# Designing a minibinder for the hrpk-2 KH domain

The target is the KH domain of hrpk-2, a KH domain-containing protein from Caenorhabditis elegans.

Target sequence: PGIFQVRVPENMVARLIGRHGVEINRIRSESKAKCYLNAIRGNLDDKFMVCSGGVEEAAYAAYLT

Starting binder sequence: SRDRLEVDGEITMPVERKDGTTVIATSTATIKGDKKKNEVLLRYKVEDGPEKTKLLKFPKDVSFRDQFMTAVDLWRLLIIEAVQ

Computed backbone of the complex, before any changes:
């Protein structure tokens, strides 16, 4: 298994999620990885997109982010 | 952005050692892709070992996606090499 994280600037978070979650759900569906946004220690605005699962699936989800 | 990608990763995987035993190895890495240069920098550490760096250079006809995924594939092979 693997866990991959991509820093997402605050001004890109809404685009990553998409209206009604459509974009983040597309990433989940296309990659077959678990994906969620998590806080960054010491940074109140930016987030990590955390992608986990099989290595190839989680890596691909991180790429799509 | 689409021109650059920076990803932090952690892989935990079983590795069959040369003596036939299997160990569970953990590795962390930072992978930085630069689309304009066709380069991916892989900075990784296996278990408590030293941090190591590999710079991958790709022909222009290799997609940015494939550049990144190749770096991940190389990383897995390097974990096996370090542990076996």
């Amino acid at each position: 298994p693997g866990i991959f994280q991509v820093r997402v600037p605050e001004n890109m978070v809404a685009r990553l999620i998409g209206r009604h979650g459509v974009e983040i759900n597309r990433i989940r569906s296309e990659s077959k990885a678990k994906c969620y946004l998590n806080a960054i220690r010491g940074n109140l605005d930016d987030k990590f997109m955390v992608c986990s699962g099989g290595v190839e699936e989680a890596a691909y989800a991180a790429y799509l982010t | 952005s689409r021109d650059r990608l920076e990803v932090d990763g952690e892989i935990t995987m079983p590795v069959e050692r040369k003596d036939g035993t299997t160990v569970i190895a953990t590795s962390t890495a930072t992978i930085k892709g630069d689309k304009k240069k066709n380069e991916v920098l892989l900075r990784y550490k296996v278990e408590d070992g030293p941090e190591k760096t590999k710079l991958l250079k790709f022909p222009k006809d290799v997609s940015f996606r494939d550049q990144f995924m190749t770096a991940v594939d190389l990383w897995r092979l390097l974990i096996i090499e370090a542990v076996q």

All structures and binding effects here, however plausible, are computed rather than measured.

## The binder's first strand and helix

In the starting binder, Val7 touches target Phe4, Val6 and Ala62, Glu10 pairs backbones with Ile3, Arg65 meets Tyr60 and Tyr63, and Val72 touches Phe4 and Ala59. Does the Val7→Asn + Glu10→Trp + Arg65→Trp + Val72→Trp variant lose predicted affinity?

Prediction: Yes, a great deal, and no reliable bound arrangement emerges. Asn7 may be too polar, or Trp72 too bulky, for these hydrophobic sites. The starting binder remains the parent sequence, the best design so far, on which each variant is built.

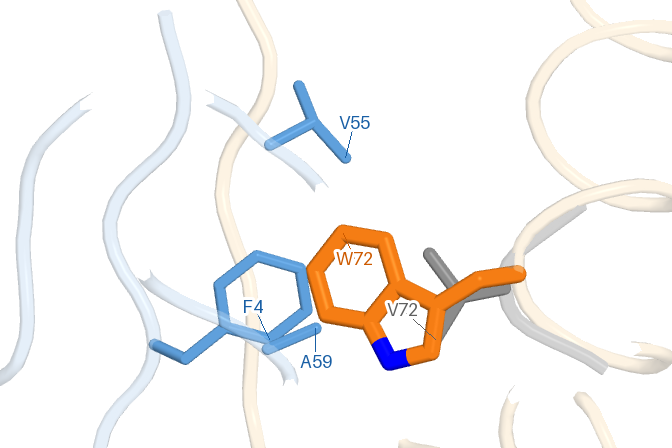
Val72→Trp is overlaid on the parent's pose near Phe4, Val55 and Ala59, with the old side chain gray, the new one orange and target residues blue. Here and below, any dashes link polar atoms that lie close in one sampled model; the text goes by what most predictions agree on, which may be fewer bonds.

Binder Phe68 rests on target Ala59 and Tyr63. How does predicted binding shift with Val7→Ala + Glu10→Thr + Phe68→Lys + Val72→Ile, which replaces it along with both valines and the Ile3-pairing glutamate?

Prediction: It shifts sharply downward, leaving the complex too uncertain to describe. Shrinking residue 7 and putting a charge at 68 could each undermine hydrophobic packing.

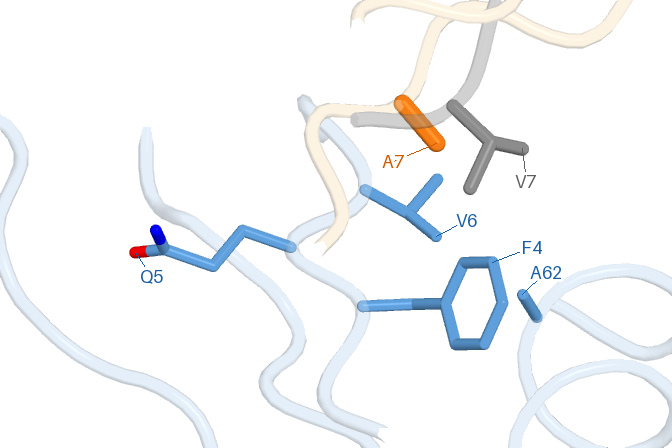
Val7→Ala is shown with target Phe4, Gln5, Val6 and Ala62.

## Around target Tyr63

Binder Leu5, Phe64 and Arg65 all touch target Tyr63, while Asp8 pairs backbones with Gln5. Is modelled binding impaired by Leu5→Glu + Asp8→Val + Phe64→Val + Arg65→Gln?

Prediction: Yes, severely. Val8 keeps the pairing and Gln65 lies against Tyr60 and Tyr63, but the backbone hydrogen bond from 65 to Tyr63 disappears. Glu5 has no lasting contact, Val64 only grazes Tyr63, and binder Val7 leaves Ala62. Uncovering the tyrosine probably contributes.

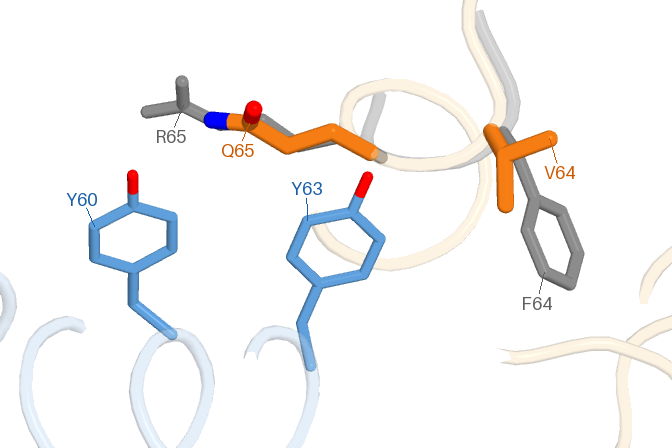
Arg65→Gln and Phe64→Val appear beside target Tyr60 and Tyr63.

Relative to the parent sequence, would Phe64→Val alone, replacing a binder ring that leans on target Tyr63, be expected to raise or lower binding?

Prediction: Lower it, most likely. Valine scarcely reaches Tyr63, and binder Leu5's packing and Arg65's backbone hydrogen bond to that residue also go. The larger ring seems to support the surrounding cluster.

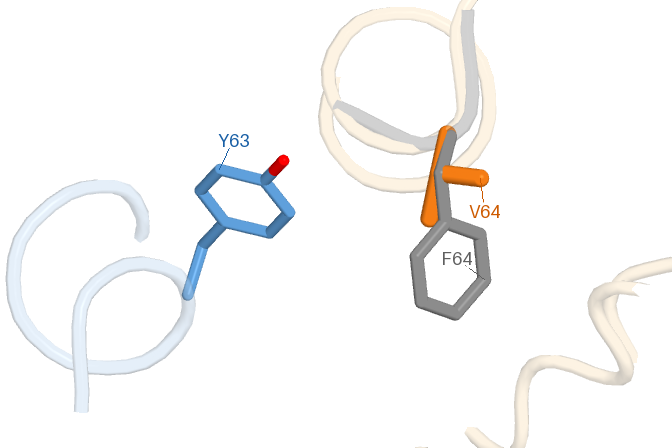
Phe64→Val is drawn with target Tyr63.

## Along the strand edge and the helix beside it

Binder Glu6 only brushes target Gln5 and Val6. What verdict would you give Glu6→Lys for predicted binding?

Prediction: Neutral; binding is essentially flat. Lysine brushes the same residues, so charge appears to matter little here. The change is not kept.

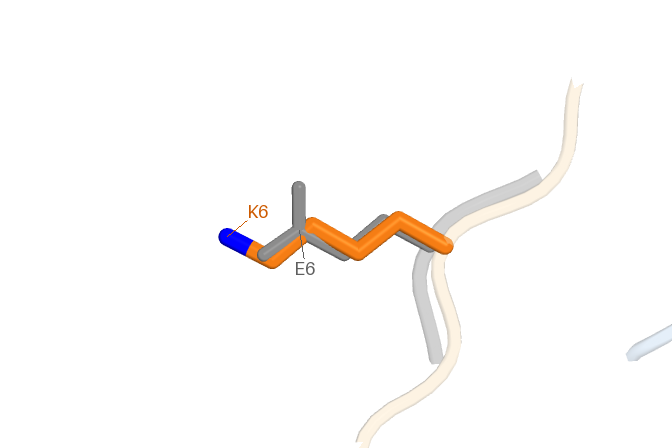
Glu6→Lys is shown, with no target residue near enough to draw.

Binder Arg4 makes no consistent target contact. Judge the Arg4→Lys variant: does computed binding drop?

Prediction: No, it holds steady. Lysine keeps the positive charge and likewise stays clear of the target. The parent sequence retains Arg4.

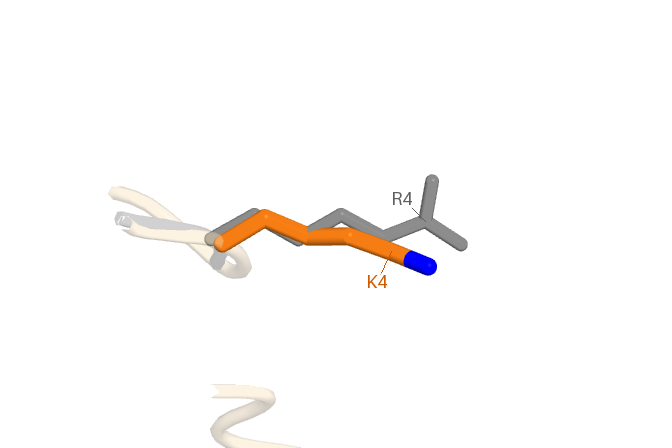
Arg4→Lys is shown, with no target residue in drawing range.

Binder Asp8 pairs with target Gln5, Ile11 touches Val55, Phe68 covers Ala59 and Tyr63, and Arg76 touches Val55 and forms a salt bridge with Glu56. Does the Asp8→Glu + Ile11→Glu + Phe68→Tyr + Arg76→Phe variant lose predicted affinity?

Prediction: Yes, much is lost, despite new hydrogen bonds from Glu8 to Gln5, Glu11 to Gly2's backbone and Tyr68 to Ala59's backbone. The salt bridge goes, as do contacts from binder residue 11 to Val55, Val7 to Val6, Thr12 to Pro1 and Phe64 to Tyr63. The new polar bonds apparently cannot compensate.

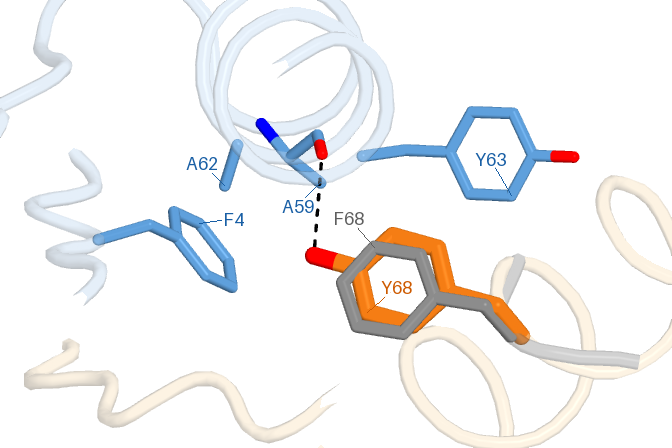
Phe68→Tyr sits among target Phe4, Ala59, Ala62 and Tyr63.

Binder Glu6 skims target Gln5 and Val6, Asp8 and Glu10 pair backbones with Gln5 and Ile3, and Ile11 meets Val55. How does predicted binding shift with Glu6→Gln + Asp8→Leu + Glu10→Tyr + Ile11→Glu?

Prediction: It shifts downward. The pairing survives, Gln6 stays peripheral, and Leu8 and Tyr10 add packing on Phe48 and Ile3, respectively. Glu11 still touches Val55, but a charge against that nonpolar side chain may outweigh the additions.

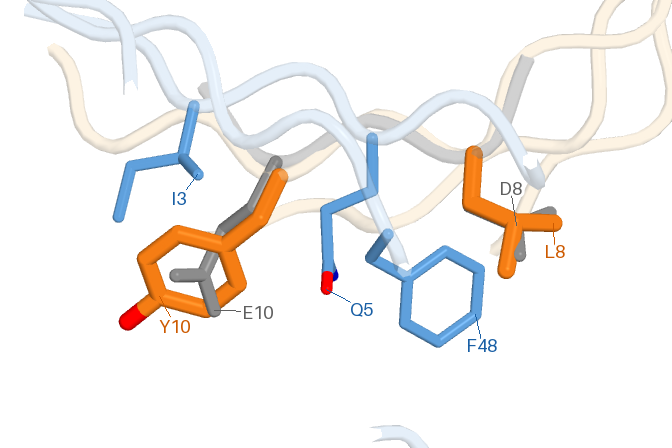
Asp8→Leu and Glu10→Tyr are shown with target Ile3, Gln5 and Phe48.

Binder Arg65, Phe68 and Val72 together cover target Tyr60, Tyr63, Ala59 and Phe4, with Glu6 at the margin. Is modelled binding impaired by Glu6→Asp + Arg65→Gly + Phe68→Val + Val72→Ile?

Prediction: Yes, badly. Ile72 keeps valine's contacts and Asp6 stays marginal, but Gly65 retains only the backbone hydrogen bond to Tyr63, Val68 misses Ala59, and binder Arg76 leaves Val55. The smaller side chains probably leave the target helix poorly covered.

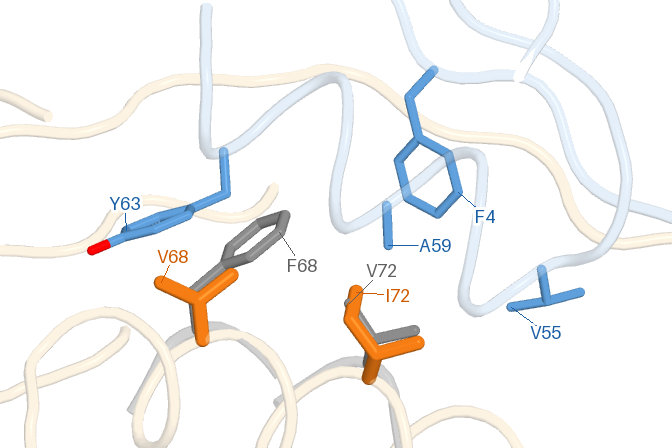
Val72→Ile and Phe68→Val face target Phe4, Val55, Ala59 and Tyr63.

Binder Leu5 lies against target Tyr63. Relative to the parent sequence, would Leu5→Ile be expected to raise or lower binding?

Prediction: Neither; binding likely stays about the same. Isoleucine also reaches Tyr63, suggesting that either hydrophobic shape serves. Leu5 stays.

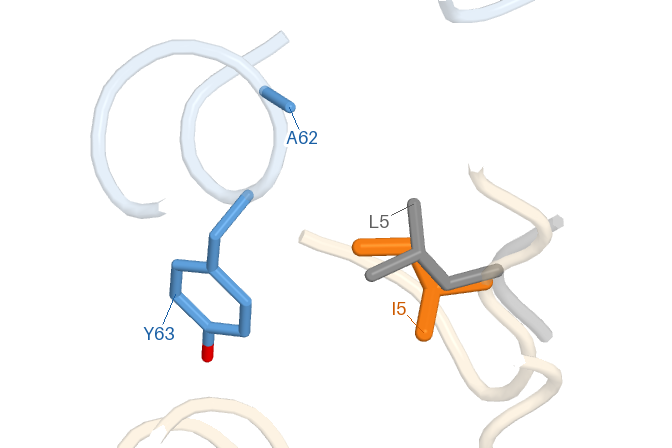
Leu5→Ile appears next to target Ala62 and Tyr63.

Binder Leu5 and Phe64 contact target Tyr63, Gly9 grazes Ile3 and Phe4, and Thr12 pairs backbones with Pro1. What verdict would you give Leu5→Lys + Gly9→Asn + Thr12→Ile + Phe64→Ser for predicted binding?

Prediction: Strongly unfavourable; binding goes far down. Ile12 keeps its pairing, and Asn9 touches Phe4 and hydrogen-bonds to Gln5's backbone. However, Lys5 moves to Val6, Ser64 trades packing on Tyr63 for a hydrogen bond, and binder Val7 loses Ala62. Polar residues seem poor substitutes around Tyr63.

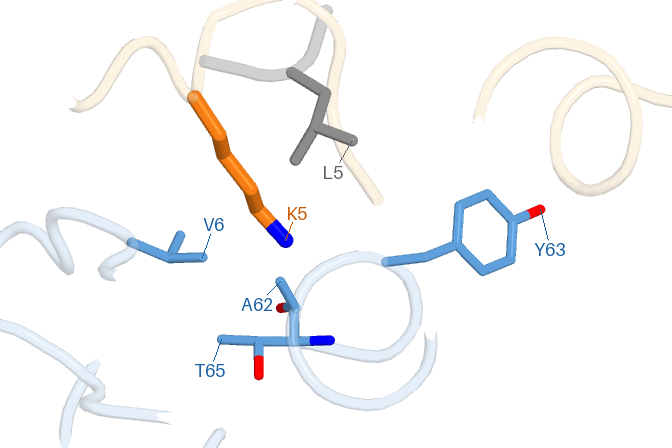
Leu5→Lys is drawn with target Val6, Ala62, Tyr63 and Thr65.

Binder Val7 nestles among target Phe4, Val6 and Ala62. Judge the Val7→Ile variant: does computed binding drop?

Prediction: No, it holds steady. Isoleucine meets the same residues, so its extra carbon apparently fits without adding much. Val7 is retained.

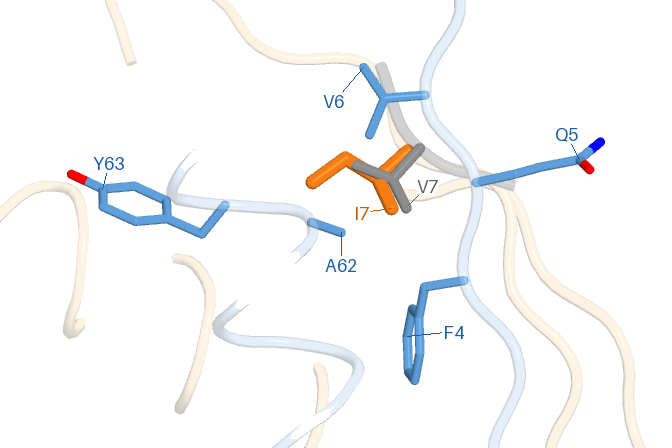
Val7→Ile is surrounded by target Phe4, Gln5, Val6, Ala62 and Tyr63.

Binder Asp8 and Glu10 pair backbones with target Gln5 and Ile3, Thr26 lies off the interface, and Trp75 touches Phe4. Does the Asp8→Leu + Glu10→Arg + Thr26→Ser + Trp75→Tyr variant lose predicted affinity?

Prediction: No, it gains affinity and becomes the parent sequence. The pairing persists, Leu8 reaches Phe48, and neither Ser26 nor Tyr75 makes steady contact. Binder Ile11 picks up Phe4, while Val72 loses it and Val7 loses Val6. The Phe48 contact and the removal of negative charges may help, but no single change can be credited.

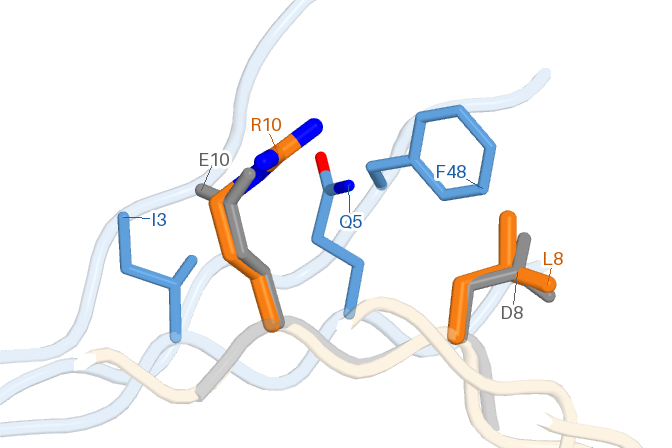
Asp8→Leu and Glu10→Arg lie alongside target Ile3, Gln5 and Phe48.

## The face toward target Glu56, Ala59 and Tyr60

Binder Leu8 now meets target Gln5 and Phe48, Gly9 skims Ile3 and Phe4, Phe68 covers Ala59 and Tyr63, and Met69 spans Glu56, Ala59 and Tyr60. How does predicted binding shift with Leu8→Val + Gly9→Ser + Phe68→Tyr + Met69→Glu?

Prediction: It shifts steeply downward, with no dependable placement on the target. Repulsion between Glu69 and target Glu56 is one possible cause.

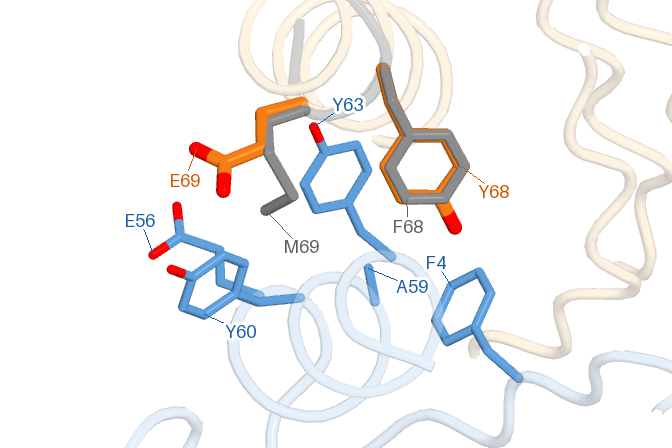
Met69→Glu and Phe68→Tyr are overlaid on the parent's pose near target Phe4, Glu56, Ala59, Tyr60 and Tyr63.

Binder Asp73 sits near target Glu56, which is also negatively charged. Is modelled binding impaired by Asp73→Arg?

Prediction: Not at all; it is enhanced. Arginine lies against Glu56 and forms a salt bridge with it, plausibly turning repulsion into attraction. This variant becomes the parent sequence.

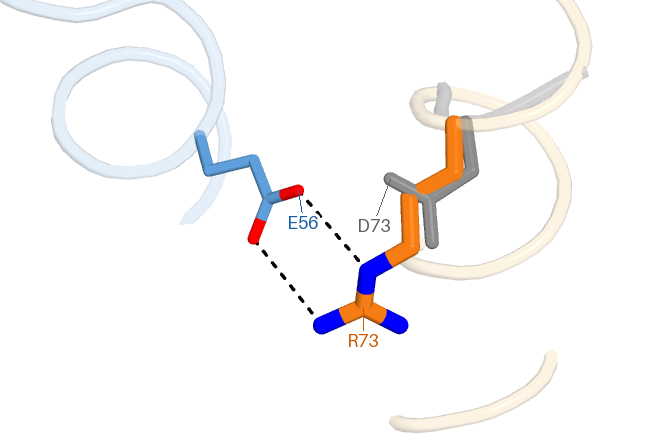
Asp73→Arg is shown with target Glu56.

Binder Phe68 still covers target Ala59 and Tyr63. Relative to the parent sequence, would Phe68→Ala be expected to raise or lower binding?

Prediction: Lower it, most likely. Alanine loses Ala59 and hardly reaches Tyr63. Binder Phe64 regains contact with Tyr63, but apparently cannot fill the space the ring leaves.

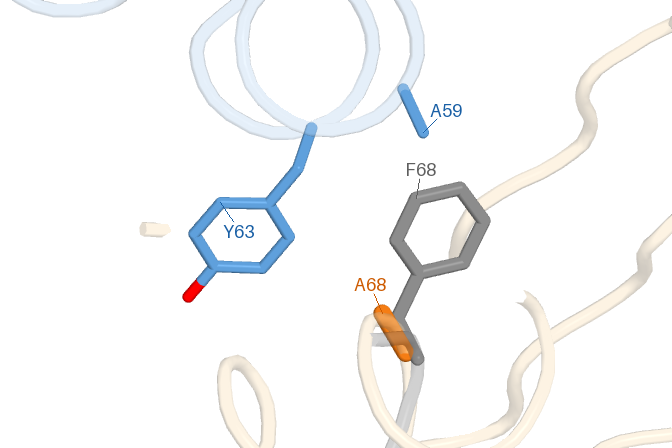
Phe68→Ala appears opposite target Ala59 and Tyr63.

## Across the strand and helix contacts

Binder Arg2 hydrogen-bonds to target Thr65's backbone, and Leu8 meets Gln5 and Phe48. Binder Arg65 packs and hydrogen-bonds with Tyr60 and Tyr63, while Met69 spans Glu56, Ala59 and Tyr60. What verdict would you give Arg2→Leu + Leu8→Val + Arg65→Ile + Met69→Trp for predicted binding?

Prediction: Very unfavourable; binding falls and no trustworthy complex emerges. Losing the arginines' side-chain hydrogen bonds or crowding position 69 could contribute, but the causes cannot be separated.

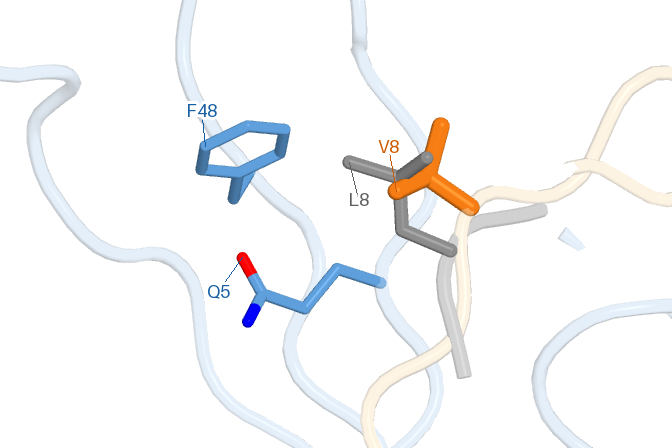
Leu8→Val is drawn beside target Gln5 and Phe48.

Binder Arg10 holds target Ile3 through backbone pairing. Judge the Arg10→Leu variant: does computed binding drop?

Prediction: No, it holds steady. Leucine keeps the pairing and adds packing on Ile3 without clear benefit, suggesting that the backbone matters most here. Arg10 stays.

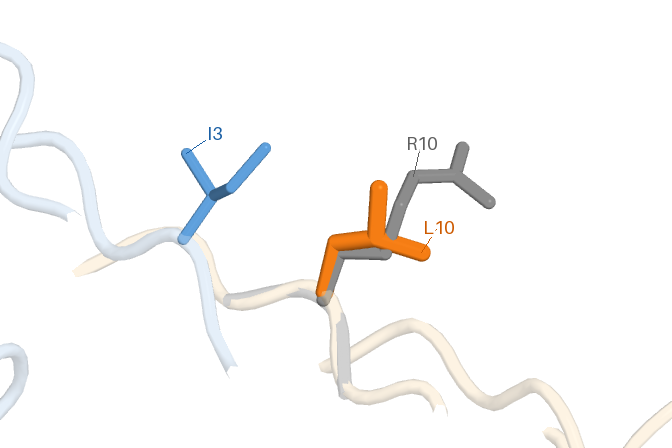
Arg10→Leu is shown against target Ile3.

Binder Gly9 grazes target Ile3 and Phe4, Arg65 engages Tyr60 and Tyr63, Met69 spans Glu56, Ala59 and Tyr60, and Arg76 touches Val55. Does the Gly9→Tyr + Arg65→Glu + Met69→Lys + Arg76→Glu variant lose predicted affinity?

Prediction: Yes, heavily. Glu65 and Glu76 keep their packing, but the hydrogen bonds at 65 vanish and Lys69 retains only Tyr60. Tyr9 presses on Gly2, Ile3 and Phe4. Binder Ile11 trades Phe4 and Val55 for Gly2, and Val72 loses Ala59, while Val7 gains Val6 and Phe68 gains Phe4. Tyr9's bulk may distort the fit, and Glu76 may repel target Glu56.

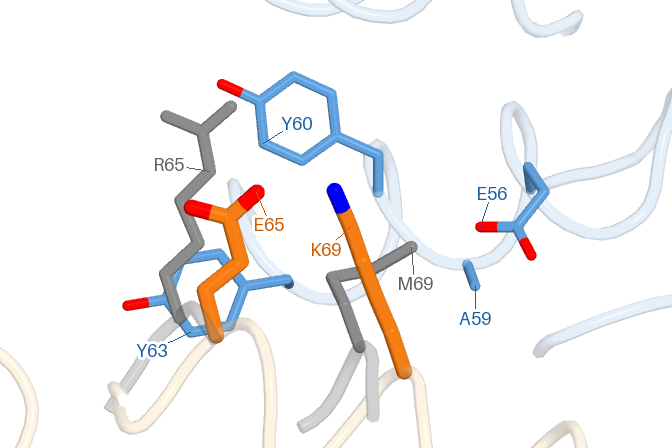
Arg65→Glu and Met69→Lys face target Glu56, Ala59, Tyr60 and Tyr63.

## What the target wants from a binder

The best design carries Asp8→Leu + Glu10→Arg + Thr26→Ser + Asp73→Arg + Trp75→Tyr. It is predicted to bind far better than the starting binder, through a confidently modelled interface.

Final binder sequence: SRDRLEVLGRITMPVERKDGTTVIASSTATIKGDKKKNEVLLRYKVEDGPEKTKLLKFPKDVSFRDQFMTAVRLYRLLIIEAVQ

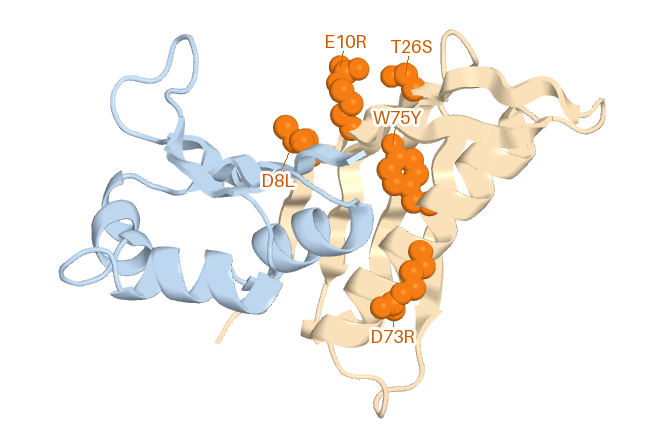
The final complex shows the target in pale blue and the binder in pale orange, with side chains that differ from the start as orange spheres.

The predictions favor a binder strand whose residues 8, 10 and 12 pair backbones with target Gln5, Ile3 and Pro1. Hydrophobic side chains accompany it: leucine or isoleucine at 5 against Tyr63, valine or isoleucine at 7 against Phe4 and Ala62, Leu8 against Phe48, and Ile11 against Phe4 and Val55. Binder positions 4, 6 and 10 tolerate the single swaps tried.

On the binder helix, they favor phenylalanine at 68, over target Ala59 and Tyr63, and at 64, although that ring makes no steady contact in the final model. Positive charge at 73, opposite target Glu56, is the only change to improve predicted binding on its own. Binder Arg65 holds Tyr60 and Tyr63, Met69 and Val72 cover Ala59, Arg76 touches Val55, and Arg2 reaches target Thr65, though none of these is tested alone.

The predictions argue against shrinking either phenylalanine or placing an acid at 73. With less certainty, because the evidence comes from combined changes, they also disfavor replacing Gly9 or putting charged or polar side chains at binder positions 5, 7, 11, 68 and 69.